User: The target is small ribosomal subunit protein bS20, or possibly one domain of it. Where on it does the nanobody sit?

Model: The modelled site is a helical surface where hydrophobic side chains lie among lysines and other polar residues. All structures and binding outcomes here are computed predictions, and none has been checked by experiment.

User: Here is the target: MPSEKSERSSKRKQIRNRSIRSTTRTFIAKARSTIESGDQELASNTVKQAIKSLDKAAKRGVIHSNNAARRKSRLVKKLNSIPQ

And here is the starting nanobody: EVQLLESGGGEVQPGGSLRLSCAASGFLLWPYRISWYRQAPGKQREWVSTIDYEGDTDYAESVKGRFTISRDNAKNTLYLQMSSLRAEDTAVYYCAKAPLLSSRSPSDEGAYDYWGQGTLVTVKP

Computed backbone of the complex, before any changes:
Amino acid sequence: MPSEKSERSSKRKQIRNRSIRSTTRTFIAKARSTIESGDQELASNTVKQAIKSLDKAAKRGVIHSNNAARRKSRLVKKLNSIPQ
Amino acid sequence: EVQLLESGGGEVQPGGSLRLSCAASGFLLWPYRISWYRQAPGKQREWVSTIDYEGDTDYAESVKGRFTISRDNAKNTLYLQMSSLRAEDTAVYYCAKAPLLSSRSPSDEGAYDYWGQGTLVTVKP
């Protein structure tokens, strides 16, 4: 059994990781929604936020870097497809 | 298709200024890390400057205080404002794009997946 101190540290990390995943999911969803709205300026801002959150999650080891790369690529491709 | 096209090179006297442009087509420039590199005759290509998606910039020691990298998102164009030019700045200048996920150093040539054809800057002796 891990020590009481080790258990508290592990639980705090678990809560932090879940928060980062939840925040990233929210930013991705918002980016997708704004892209669909066709507002280029708002979509660019929300995609930037999603990219920043994905990079943070990958740096912290919360998601794999390959997962972050795929999600960023999909968002940027969608952003590039906004009709003029 | 992805293209990077440099322009603005030319001849200049020592102490002079030039502004280089790198126009991107086929993709939005701002999400990517973009760098300027240069290659003098007979030398290896060397890193000059980088700008990332947040607008954070970095410079080689040899150009700090003299060169300024910037990006105009509306024109989808990267710039390098060069001042206090010296003979050793004579080179072909390239812009280069990194892929969206790269942990490599900006000064690592292998970090970049697209390169322009270059624009020549000549600083007269």

Numbering runs sequentially along each chain, with no antibody scheme. The first round combines Y32Q in CDR1 with L100I in CDR3. What happens?

Model: Predicted affinity is much lower. In the starting nanobody, Tyr32 rests against target Val76, while Leu100 touches target Lys72, Ser73 and Val76 and makes a backbone hydrogen bond to Lys72. The variant cannot be placed reliably, and the two edits' effects cannot be separated. The starting design remains the running best.

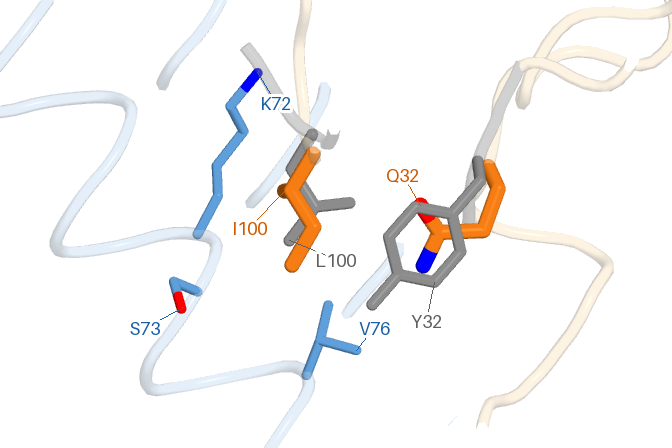
Y32Q and L100I are laid onto the earlier pose near target Lys72, Ser73 and Val76, with old side chains gray, new ones orange and target residues blue. Here and below, any dashes link polar atoms that lie close in one sampled model; the discussion ignores those that don't recur across predictions.

User: What about L28K in CDR1?

Model: It is predicted to weaken binding greatly. Binder Leu28 lies against target Leu79 and Asn80, with a backbone hydrogen bond to the latter. With lysine, no dependable binding position emerges, perhaps because a charged side chain is a poor partner for Leu79.

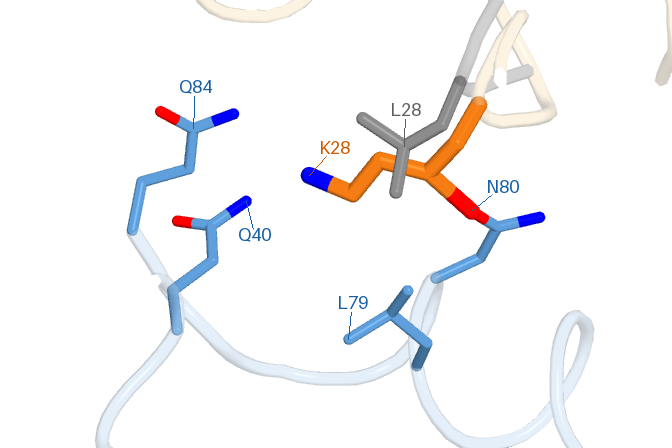
L28K is shown with target Gln40, Leu79, Asn80 and Gln84.

User: How does Y32W fare?

Model: The predicted effect is negative. Tyrosine meets target Val76, but the tryptophan variant's placement is uncertain. The larger ring may fit that spot less well, even though it is still aromatic.

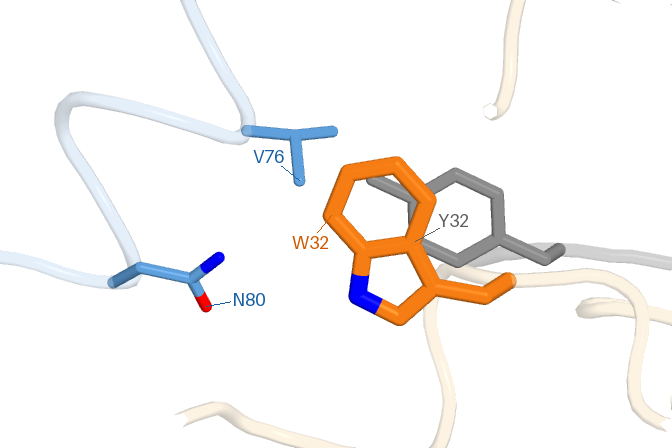
Y32W appears beside target Val76 and Asn80.

User: And W30I, also in CDR1?

Model: Predicted affinity is far lower. Binder Trp30 spreads across target Ser44, Val47, Lys48 and Leu79, whereas the variant has no trustworthy pose. Isoleucine is hydrophobic too, but probably cannot cover the same area.

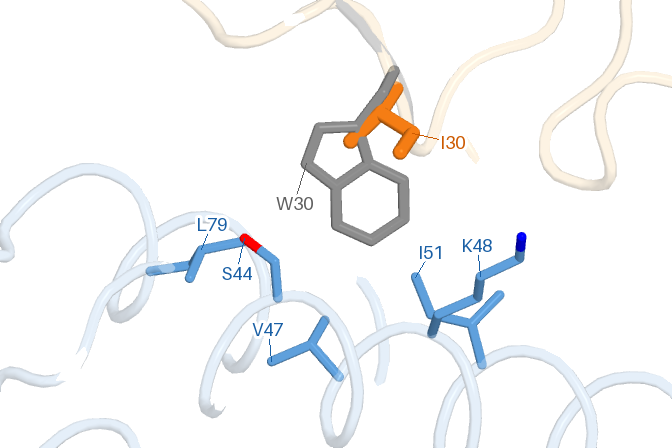
W30I is overlaid on the earlier pose among target Ser44, Val47, Lys48, Ile51 and Leu79.

User: What does W30V do?

Model: Its predicted effect is strongly negative as well. Again the complex is uncertain, which fits the idea that this patch needs a broad ring. No edit so far is carried forward.

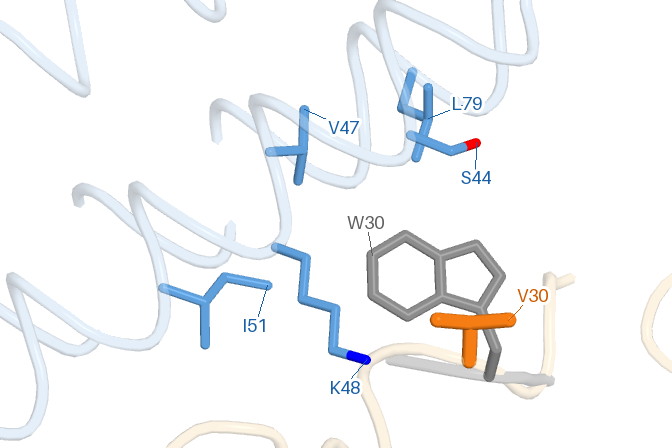
W30V is overlaid on the earlier pose near target Ser44, Val47, Lys48, Ile51 and Leu79.

User: The next round is E54L in CDR2. What is the result?

Model: It is predicted to strengthen binding and becomes the running best. Binder Glu54 touches target Lys48 and forms a salt bridge with Lys52. Leucine keeps only a packing contact with Lys52, and binder Leu100 stops leaning on target Lys72. The contacts alone do not explain the gain, though an exposed salt bridge may not repay the cost of pulling water away from its charges.

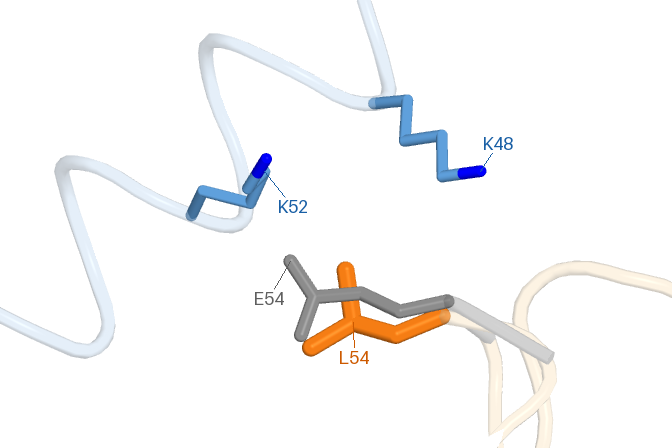
E54L is shown with target Lys48 and Lys52.

User: From there, what about L54T?

Model: Predicted affinity is about the same. Threonine gives up the contact with target Lys52 and finds no lasting partner, which suggests that removing glutamate matters more than leucine's packing. The running best keeps Leu54.

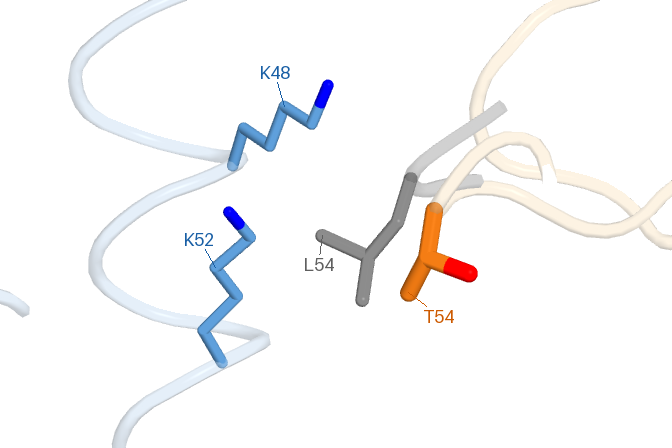
L54T appears near target Lys48 and Lys52.

User: And S107R in CDR3?

Model: The predicted effect is neutral. Neither serine nor arginine consistently reaches the target, and the edit is left behind.

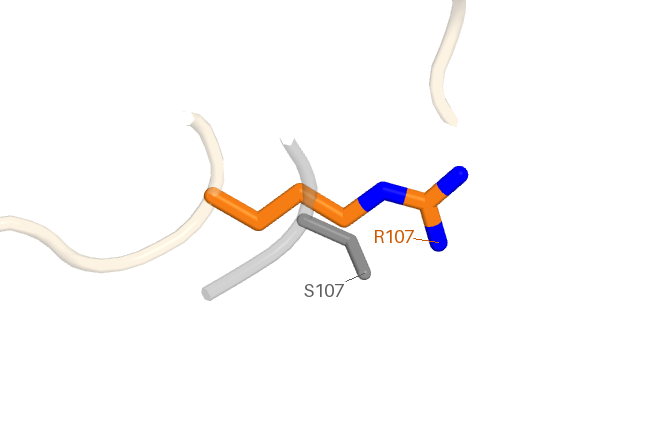
S107R is shown with no target residue close enough to draw.

User: How about Y53H in CDR2 with L101D in CDR3?

Model: Together they are predicted to weaken binding. Binder Tyr53 presses against target Ile51 and Lys52 and hydrogen-bonds to target Asp55, while histidine retains only the hydrogen bond. Binder position 101 trades contact with target Ala69 for a salt bridge to Lys72, and binder Trp30 picks up target Ile51. Losing tyrosine's packing may outweigh these additions, but neither edit is isolated. Both are dropped.

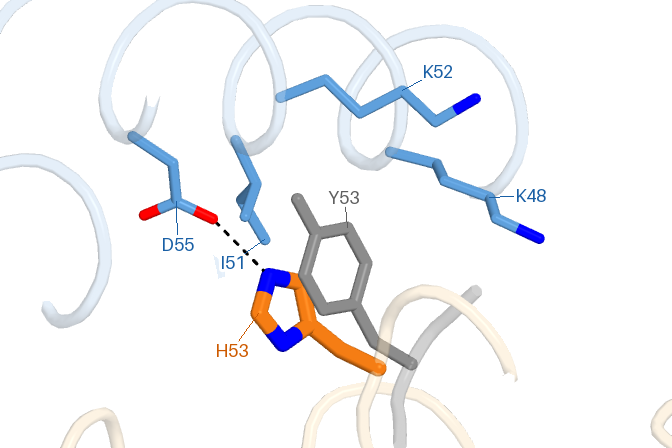
Y53H is shown among target Lys48, Ile51, Lys52 and Asp55.

User: What about D56T in CDR2 with L101E?

Model: Predicted affinity is higher, so both join E54L in the running best. Binder position 56 has no persistent target contact before or after. Glu101 touches target Ala69 as leucine does, and binder Leu100 regains its packing against target Lys72. Glutamate may suit this basic neighbourhood, but the gain could come from either edit.

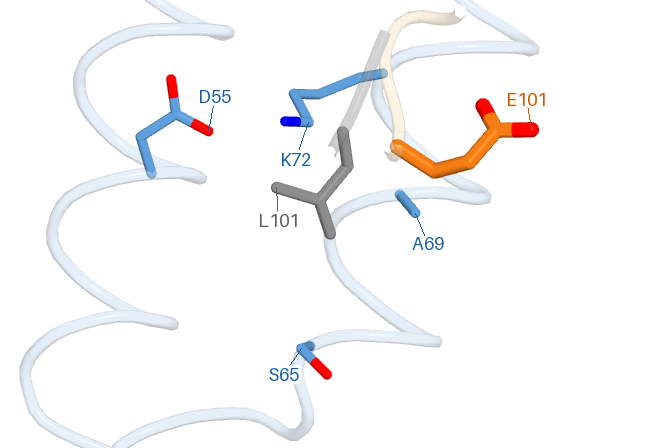
L101E appears with target Asp55, Ser65, Ala69 and Lys72.

User: What happens with L28V and Y53D?

Model: The predicted effect is negative. Binder Val28 preserves leucine's contact with target Leu79 and the backbone hydrogen bond to Asn80. Binder Asp53 loses tyrosine's contacts with target Lys48, Ile51 and Lys52, and replaces the hydrogen bond to target Asp55 with a nearby like charge, making it the likelier cause.

Elsewhere, binder Trp30 reaches target Ile51, Tyr32 hydrogen-bonds to target Asn80 and Glu101 pairs with target Lys72, while Leu54 and Leu100 lose their packing against target lysines. Neither edit is kept.

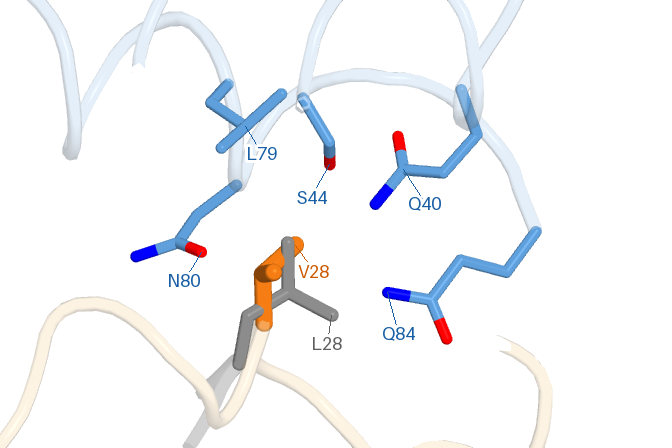
L28V is shown near target Gln40, Ser44, Leu79 and Asn80.

User: And L54D with A98G in CDR3?

Model: Predicted affinity is lower, and the running best stands. Binder Asp54 only grazes target Lys48, in place of leucine's contact with Lys52. Binder position 98 has no regular contact either way. Binder Glu101 gains a salt bridge to target Lys72 but also nears the like charge of target Asp55, and Leu100 loses its packing against that lysine. The result fits an acid being unfavourable at position 54, although glycine could also loosen CDR3.

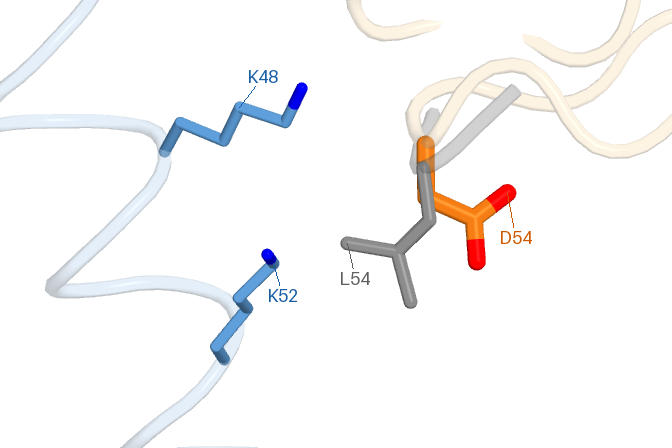
L54D appears beside target Lys48 and Lys52.

User: What do G55D in CDR2 and P99D in CDR3 do?

Model: Their predicted effect is positive, and both enter the running best. Neither binder position holds a target contact before or after, and Leu100 loses its packing against target Lys72, so the contacts offer no explanation. Longer-range attraction to the basic target or a change in loop shape is possible.

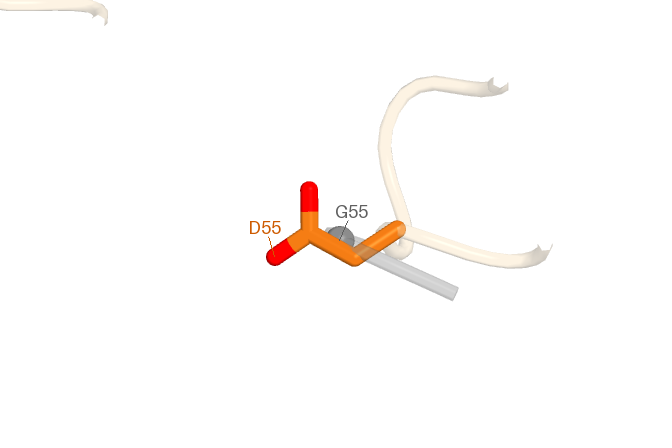
G55D is shown with no target residue near enough to draw.

User: How does Y32H compare?

Model: It is predicted to weaken binding and is set aside. In the running best, Tyr32 lies against target Val76 and hydrogen-bonds to Asn80. Histidine merely brushes Val76, probably because it is too short to do both jobs.

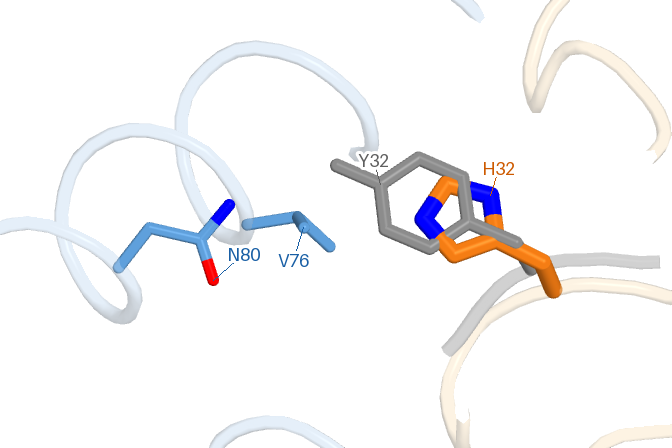
Y32H appears with target Val76 and Asn80.

User: What about Y53D by itself?

Model: Predicted affinity is much lower. Tyrosine covers target Lys48, Ile51 and Lys52 and hydrogen-bonds to target Asp55, whereas the aspartate variant has no reliable placement. This single edit supports the inference that losing the ring, adding an acid near another acid, or both, is costly.

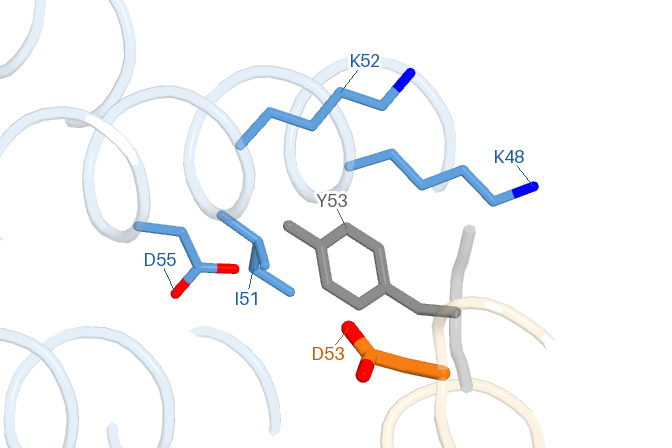
Y53D is shown among target Lys48, Ile51, Lys52 and Asp55.

User: And L28I with Y53N?

Model: The pair is predicted to weaken binding sharply, so neither is kept. Binder Ile28 retains target Leu79 and the backbone hydrogen bond to Asn80, but loses Gln40. In place of tyrosine's packing and hydrogen bond, binder Asn53 only skims target Ile51 and Asp55. Binder Trp30 also exchanges target Leu79 for Ile51. Since asparagine is uncharged, the ring itself may matter, though L28I could share the blame.

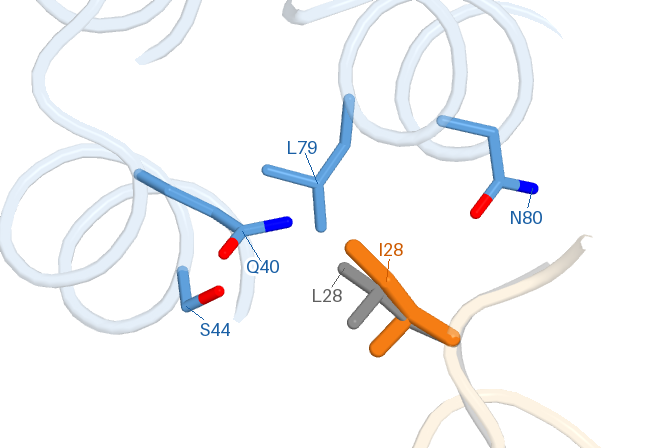
L28I appears near target Gln40, Ser44, Leu79 and Asn80.

User: Which design is best overall?

Model: It carries E54L, G55D, D56T, P99D and L101E. Its predicted affinity is far higher than the starting design's, and its interface is modelled with confidence.

Its sequence is: EVQLLESGGGEVQPGGSLRLSCAASGFLLWPYRISWYRQAPGKQREWVSTIDYLDTTDYAESVKGRFTISRDNAKNTLYLQMSSLRAEDTAVYYCAKADLESSRSPSDEGAYDYWGQGTLVTVKP

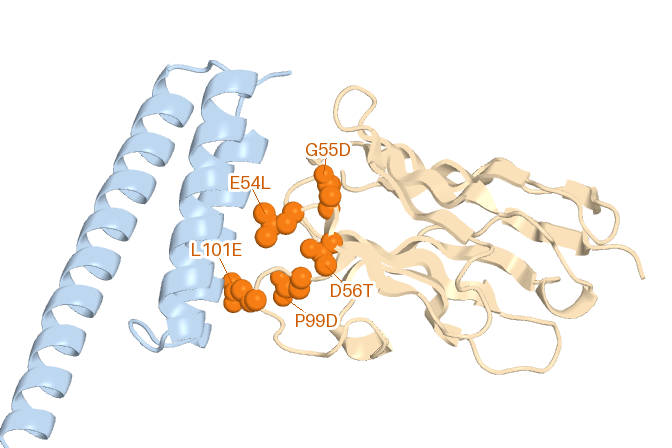
The whole final complex shows the target in pale blue and the binder in pale orange, with side chains that differ from the start as orange spheres.

User: So what does this target want from a binder?

Model: The predictions favor keeping an aromatic core on the binder. Trp30 supplies a broad ring across target Ser44, Val47, Lys48 and Leu79. Each tyrosine combines packing with a hydrogen bond: Tyr53 covers target Lys48, Ile51 and Lys52 and bonds to target Asp55, while Tyr32 meets target Val76 and bonds to Asn80. Nonpolar binder residues flank them, with Leu28 on target Leu79, and Pro31 and Leu100 on target Val76.

Around that core, they favor an uncharged residue such as leucine or threonine at binder position 54, despite the nearby target lysines. Binder Glu101, which in the final design touches target Ala69 and hydrogen-bonds to Ser73, is favored together with Thr56. Binder Asp55 and Asp99 are likewise supported only as a pair.

The predictions argue against small branched residues at binder position 30, lysine at 28, tryptophan or histidine at 32, smaller polar residues at 53, and acids at 53 or 54. A salt bridge alone is no reason to keep an edit, since several variants gain one and still have lower predicted affinity.